# Side-chain substitutions in an antibody Fv against a Lachnospiraceae poly(A) polymerase

A largely helical patch of leucine, isoleucine, valine and tyrosine, interspersed with polar and charged residues, poses a problem of balance: a binder has to cover nonpolar surface without stranding polar groups away from water. Here the patch belongs to a Lachnospiraceae poly(A) polymerase, possibly a single domain of it, and the binder is an antibody Fv.

Target sequence: MKLKKNINVQAFLETVKKCDGNVYFKTIEGDQLNLKSLLSQYILVSIIENRELIRNGIIEYSMEADAPMLAQFLE

Starting Fv: VH: QVQLQQSGPRLVRPSQTLSLTCAISGDSISSDNVIWSWIRQSPSRGLEWLGRTHAKMPGANDYAVSVKSRITVNPDTSRNQFTLQLNSVTPEDTALYYCARLYFEDTFGGSAYYDYWGQGTLVTVSS VL: QSALTQPASVSGSPGQSITISCTGTSSDVRYMEHINWYQQHPDKAPKVLLYEVSKRASGVSSRFSGSKSGNTASLTISGLQAEDQADYHCSSIPLFLPDVFGGGTKLTVL

Predicted complex (target, then binder):
């Protein structure tokens, strides 16, 4: 699943912190960020201006119970 | 033991490009819990963060607004080093330049701080 | 102007306690995220003393302590010693804002 356009990144990352499982951002080049880590959050924010990288990236989560909270940010 | 060894010219003429190299030993530029930064220091502005790079995520560079139009930071994984290029320098770019490692403690809800610094390179921009 | 303001200098006598302040110039609390303190002796690179406001880096004496209240972080040095004479820098590494350092404080031990 992909991130919606023009999401509130702060609200998204705060929601990820509330998730029980892991939440991954994956690029088409094969990079993977576990957004539960502080380093990965800093990296995501650094690339947020790169519309192509963000638009083509995929969000995956390891726990289905987290899906309702994340749905508001996903296409 | 992590060490950051800087090299590069100490005198640069106005309008030229300032180029510095930071060689890393005792750690990998591709380490998972670190980001690599350039920071400069002058009497008038104190410590000033310039930019950072993460070797595993191309396009993840971030730069200070004041230099964003002139700066490039490049990782070189094959040589375990990273570089600073600052274009079109003026005398206001005269400063002591440091490379530094931004270390992230713990993967969740942790901390971030500069735990290793290079020895510093005083760069003078003058005709 | 830095987003973090420090006094230019402070002084104290051996054995006394001193406090160095670091105040955000904006009401935006993000400038006060991940507050760290660095000590810098003449002709040396900075060395981390405290991170996350109050956590001491490895090998740092318990004479160094930190706190934060509202928009101001503080570094306190108790039992002041001659080797504490140095420059002290606060910094912030906000998630959504650039890294920032305070202007630095020169501590003189008299």
């Amino acid at each position: 699943m992909k991130l919606k356009k023009n999401i509130n990144v702060q609200a998204f990352l705060e929601t990820v912190k509330k998730c029980d499982g892991n939440v991954y951002f994956k690029t088409i080049e094969g990079d993977q960020l576990n957004l539960k880590s502080l380093l990965s959050q800093y990296i995501l924010v650094s690339i947020i201006e790169n519309r192509e990288l963000i638009r083509n990236g995929i969000i995956e989560y390891s726990m289905e119970a987290d899906a309702p909270m994340l749905a508001q940010f996903l296409e | 033991q992590v060490q950051l060894q800087q090299s590069g010219p100490r005198l640069v003429r106005p309008s030229q490009t300032l180029s510095l190299t930071c060689a890393i030993s005792g750690d990998s530029i591709s380490s998972d819990n670190v980001i690599w930064s350039w920071i400069r220091q002058s009497p008038s502005r104190g410590l000033e963060w310039l930019g950072r790079t993460h070797a595993k995520m191309p396009g993840a560079n971030d730069y200070a607004v004041s230099v964003k139009s002139r700066i490039t930071v490049n990782p070189d994984t094959s040589r375990n080093q990273f570089t600073l290029q600052l274009n079109s320098v003026t005398p206001e770019d005269t400063a002591l330049y440091y490379c530094a490692r931004l270390y992230f403690e713990d993967t969740f809800g942790g901390s971030a701080y500069y735990d290793y610094w290079g020895q510093g390179t005083l760069v003078t921009v003058s005709s | 102007q830095s987003a973090l303001t420090q006094p230019a200098s402070v002084s104290g006598s051996p054995g006394q306690s001193i406090t160095i302040s670091c105040t955000g110039t904006s009401s935006d609390v993000r400038y006060m995220e991940h507050i760290n303190w660095y000590q810098q002796h003449p002709d040396k690179a900075p060395k981390v003393l405290l991170y996350e406001v109050s956590k001491r880096a490895s090998g740092v004496s318990s004479r160094f302590s930190g706190s934060k209240s509202g928009n101001t972080a503080s570094l306190t040095i108790s039992g002041l010693q001659a080797e504490d004479q140095a420059d002290y820098h606060c910094s912030s590494i906000p998630l959504f804002l650039p890294d920032v350092f305070g202007g630095g404080t020169k501590l003189t031990v008299l």

All structures and effects on binding described here come from computation, not experiment. The prefixes H: and L: mark the binder's heavy and light chains, and unprefixed residues belong to the target. Numbering is sequential along each chain and follows no antibody convention. Each design is made from, and compared with, the best one so far, called the incumbent.

## 1. H:H54F

In CDR-H2, H:H54 rests against I43. With H:H54F in place, predicted binding rises, and this design becomes the incumbent. The phenylalanine keeps I43 and also reaches L39, while H:R52 gains a hydrogen bond to S46. A nonpolar ring probably suits these aliphatic neighbours better than the polar imidazole does.

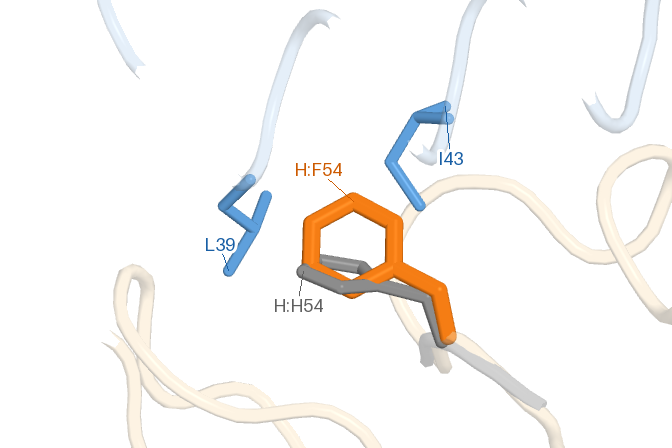
H:H54F beside L39 and I43, with the old side chain in gray, the new one in orange and target residues in blue. The close-ups each come from a single predicted structure, whose polar contacts are dashed; a bond that most other predictions lack is treated as absent in the text.

## 2. L:P94G and L:F96N

In CDR-L3, L:P94 only grazes Y42, whereas L:F96 covers V9, Q10 and V45. Consider L:P94G with L:F96N, which is predicted to worsen binding greatly. Neither is kept.

The glycine makes no lasting contact, and the asparagine retains only V45. H:I35 and H:R52 engage Y42, but the L:I93 backbone hydrogen bond to it is lost, as are the contacts of H:F54 with L39 and H:M57 with D31. Reduced nonpolar cover and a looser loop may both contribute.

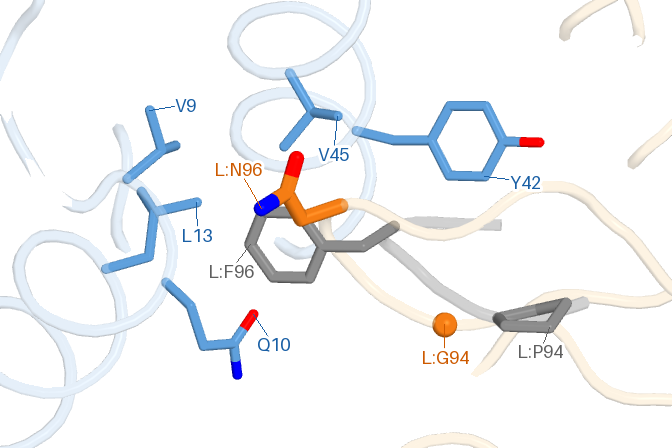
L:F96N and L:P94G with V9, Q10, L13, Y42 and V45.

## 3. H:M57A

H:M57 of CDR-H2 lies against D31, L33, I43 and I47. The H:M57A variant's computed affinity decreases sharply, so methionine stays. Alanine has no persistent contact with the target. The long, flexible side chain apparently fills a space between strand and helix that a methyl group cannot span.

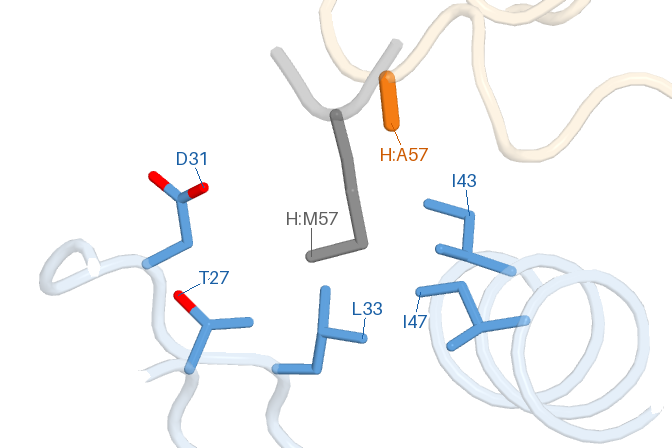
H:M57A with T27, D31, L33, I43 and I47.

## 4. L:L95S

L:L95 of CDR-L3 sits against the helical residues Q41, Y42 and V45. For L:L95S, modelled binding is lower, and the incumbent stands. Serine holds on to Y42 alone. Among other shifts, H:F54 leaves L39 and L:F96 trades V9 for L13. A small polar group probably covers this helix face less well than a branched hydrocarbon.

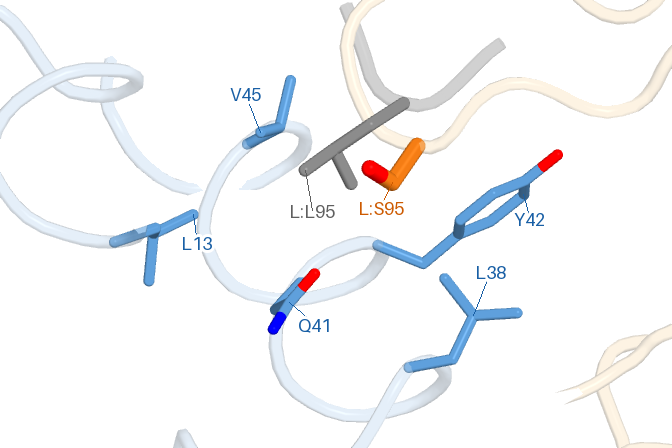
L:L95S with L13, L38, Q41, Y42 and V45.

## 5. L:F96M

The ring of L:F96 contacts V9, Q10 and V45. In the presence of L:F96M, predicted binding appears enhanced, and the substitution is carried forward. Methionine touches V9 and V45 but not Q10, so the contacts alone do not explain the gain. A flexible nonpolar chain may fit against the valines more comfortably than a rigid ring.

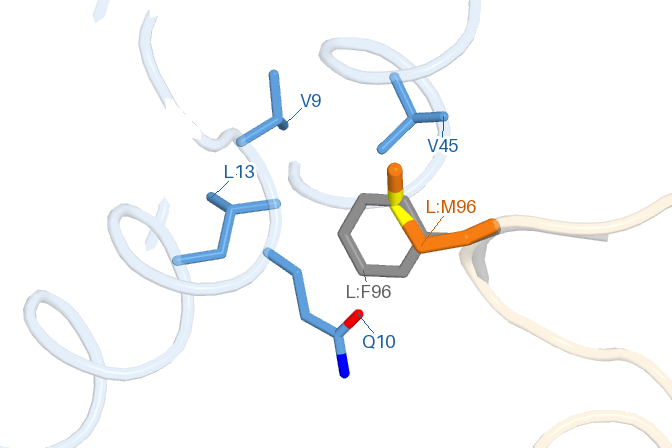
L:F96M with V9, Q10, L13 and V45.

## 6. H:F104Y, H:G110Y and L:I93D

In CDR-H3, H:F104 lies on L38, L39 and Y42, and H:G110 brushes L38. In CDR-L3, L:I93 touches Y42 and hydrogen-bonds to it through the backbone. Summed up briefly, the prediction for H:F104Y, H:G110Y and L:I93D together is much worse, and all are discarded.

No reliable binding arrangement emerges, so the new contacts are unknown. Crowding near L38 or a carboxylate beside nonpolar surface could be responsible, but no single substitution can be blamed.

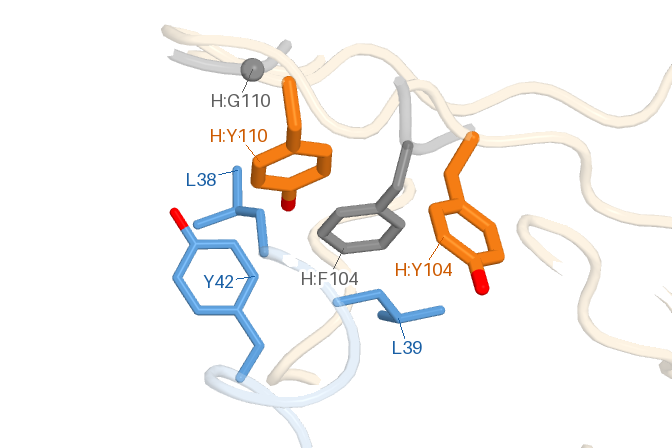
H:F104Y and H:G110Y with L38, L39 and Y42.

## 7. H:A112P and L:D99E

Neither H:A112 in CDR-H3 nor L:D99 in CDR-L3 touches the target consistently. With H:A112P and L:D99E in place, computed binding rises, and both join the incumbent. The proline lightly meets L38 and Y42, while the glutamate still has no stable partner. Such faint contacts explain little. Proline may stiffen the loop in a useful shape, although its effect is not separated from that of the glutamate.

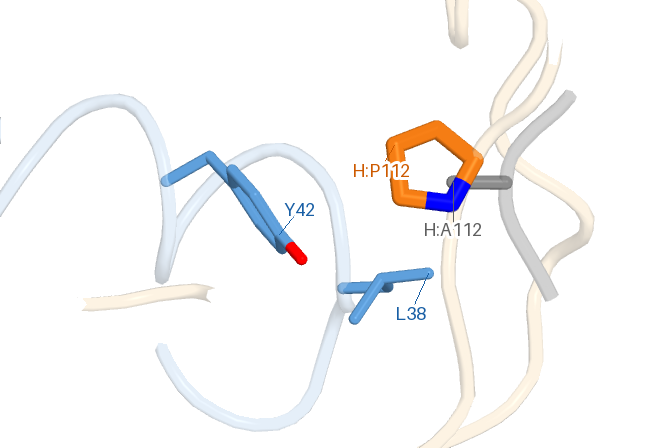
H:A112P with L38 and Y42.

## 8. H:S111G

H:S111 of CDR-H3 makes only glancing contact with L38. Consider H:S111G, which tends to leave predicted binding alone, so the incumbent is unchanged. Glycine skims L38 just as serine does, suggesting that the hydroxyl contributes little here.

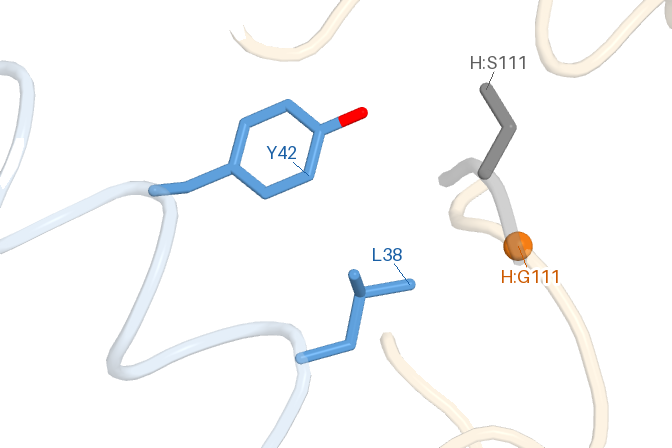
H:S111G with L38 and Y42.

## 9. H:G59F, H:S111G and L:R30S

The original residues make only marginal contacts: H:G59 of CDR-H2 with I47, H:S111 with L38, and L:R30 of CDR-L1 with Q10. The modelled affinity of the variant carrying H:G59F, H:S111G and L:R30S increases, and all three are retained.

H:F59 now lies against D31, I47 and L53, H:G111 still grazes L38, and L:S30 has no regular contact. Elsewhere, H:F108 picks up L38 and L:M96 picks up Q10. The surface newly covered by H:F59 is a plausible cause, and H:S111G alone is predicted to be neutral, but removal of the arginine or a combined effect could also account for the gain.

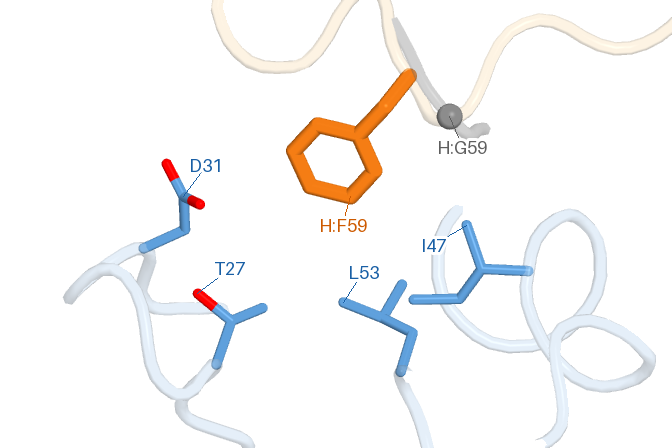
H:G59F with T27, D31, I47 and L53.

## 10. H:F54E and L:I93L

H:F54 rests on L39 and I43, and the L:I93 backbone hydrogen-bonds to Y42. For H:F54E with L:I93L, predicted binding is far lower, and the pair is dropped.

The Fv sits differently on the target. H:E54 touches S37 and L38, forming hydrogen bonds to S37 and the L38 backbone, while L:L93 meets L39. The cost of burying a charge against L39 and I43 may drive the rearrangement, though altered branching at L:93 could contribute. New hydrogen bonds need not signal a better interface.

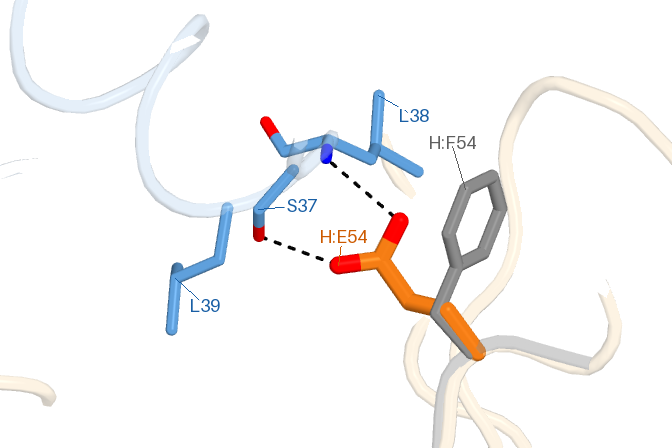
H:F54E with S37, L38 and L39, with the old binder superimposed on the new pose.

## 11. L:L95I

L:L95 contacts Q41, Y42 and V45, and in this incumbent it also makes a backbone hydrogen bond to Y42. In the presence of L:L95I, computed binding appears essentially unaffected, and leucine is kept. Isoleucine covers the same residues without the hydrogen bond. Together with design 4, this suggests that nonpolar bulk matters more here than exact branching.

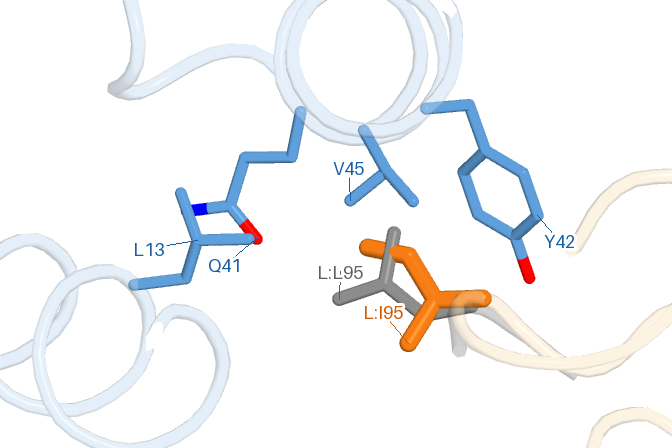
L:L95I with L13, Q41, Y42 and V45.

## 12. H:F104L, H:F108L and L:M96D

H:F104 covers L38, L39 and Y42, and H:F108, also in CDR-H3, spreads over K17, K36, S37, L38 and Q41. L:M96 meets V9, Q10 and V45. In short, H:F104L, H:F108L and L:M96D together are expected to bind much worse, and none is adopted.

H:L104 preserves the ring's partners, but H:L108 disengages and H:D96 keeps only Q10. The L:L95 hydrogen bond also disappears, and added contacts from H:I35 and H:F54 do not compensate. The changes at H:108 and L:96 seem the likelier causes, although H:F104L is not thereby shown to be harmless.

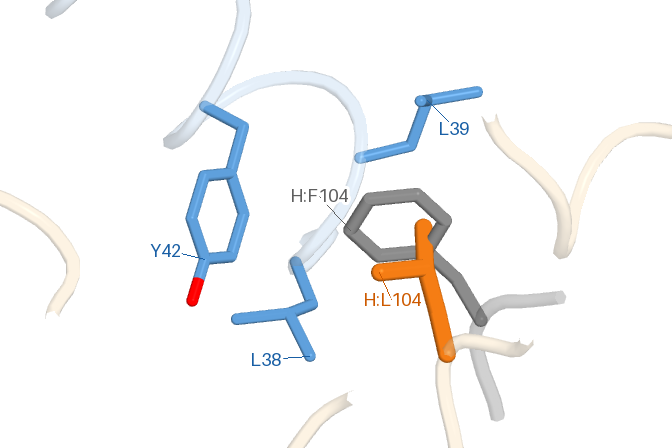
H:F104L with L38, L39 and Y42.

## 13. H:F108S and L:L95S

H:F108 spans the surface around K17 and L38, and shares Q41 with L:L95, which also covers Y42 and V45. With H:F108S and L:L95S in place, predicted binding falls, and the incumbent remains.

H:S108 has no sustained contact. L:S95 keeps its contact and backbone hydrogen bond with Y42 but gives up Q41 and V45. Lost nonpolar cover is the probable reason. Because L:L95S is already unfavourable in design 4, the separate cost of H:F108S is unclear.

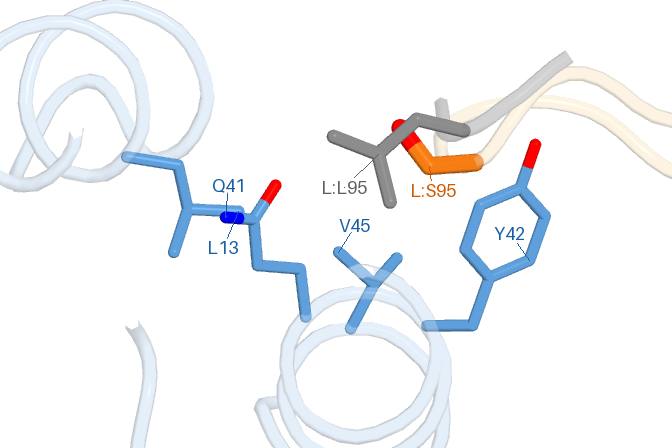
L:L95S with L13, Q41, Y42 and V45.

## 14. H:F59R

H:F59 lies against D31, I47 and L53. Consider H:F59R, which leaves modelled binding about where it is, so phenylalanine stays. Arginine keeps L53 but exchanges D31 and I47 for E29, with which it forms a salt bridge. This position seems to border both nonpolar and acidic surface, allowing an ion pair to offset the lost ring contacts.

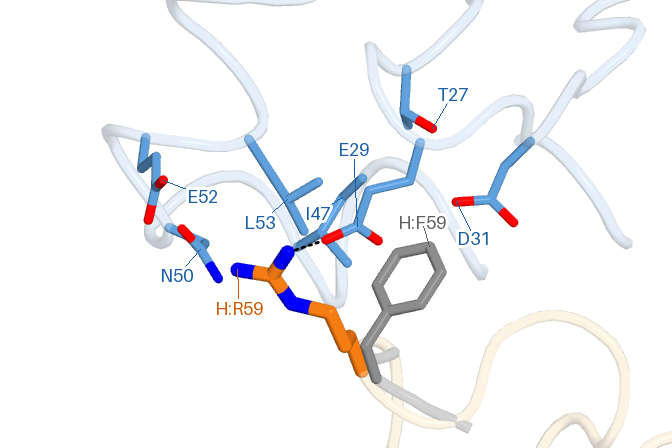
H:F59R with nearby target residues, including E29, D31, I47 and L53.

## 15. H:F104R

The H:F104 ring sits against L38, L39 and Y42. The H:F104R variant's predicted affinity decreases steeply, and the substitution is rejected. Arginine still reaches the leucines but loses Y42. Although L:I93 gains contact with that tyrosine, the L:L95 hydrogen bond to it breaks, and H:F59 leaves D31. A charged guanidinium is probably costly to bury in these nonpolar surroundings, and it finds no acidic partner here.

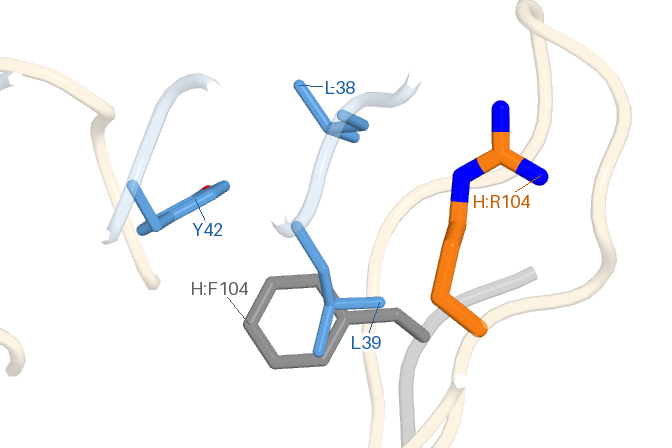
H:F104R with L38, L39 and Y42.

## The final design and what the predictions favor

Design 9 is the best overall. It carries H:H54F, H:G59F, H:S111G, H:A112P, L:R30S, L:F96M and L:D99E. It is predicted to bind far better than the starting Fv, and its interface is modelled with confidence.

Final Fv: VH: QVQLQQSGPRLVRPSQTLSLTCAISGDSISSDNVIWSWIRQSPSRGLEWLGRTFAKMPFANDYAVSVKSRITVNPDTSRNQFTLQLNSVTPEDTALYYCARLYFEDTFGGGPYYDYWGQGTLVTVSS VL: QSALTQPASVSGSPGQSITISCTGTSSDVSYMEHINWYQQHPDKAPKVLLYEVSKRASGVSSRFSGSKSGNTASLTISGLQAEDQADYHCSSIPLMLPEVFGGGTKLTVL

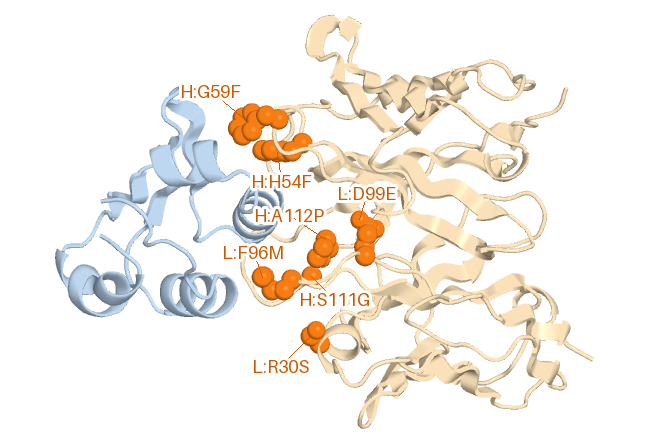
The final complex, with the target in pale blue, the binder in pale orange and side chains that differ from the start as orange spheres.

The predictions favor broad nonpolar cover of the target from L38 to I47. The clearest preferences are for phenylalanine at H:104, against L38, L39 and Y42, and for a long side chain such as methionine at H:57, between L33 and I43. Phenylalanine is preferred to histidine at H:54, beside H:I35 on L39. On the light chain, leucine or isoleucine suits L:95, methionine does better than phenylalanine at L:96, and the CDR-L3 backbone hydrogen-bonds to Y42.

Phenylalanine at H:108 and proline at H:112 also belong to the favored interface, but their support comes only from combined substitutions. There is latitude at H:111, which accepts serine or glycine, and at H:59, which accepts phenylalanine or an arginine that reaches E29.

The predictions argue against shrinking H:57 or L:95 and against placing arginine at H:104. Less directly, they disfavor acidic residues at H:54, L:93 and L:96. Charge appears best left at the margin, where a partner is available, with substantial nonpolar side chains filling the centre.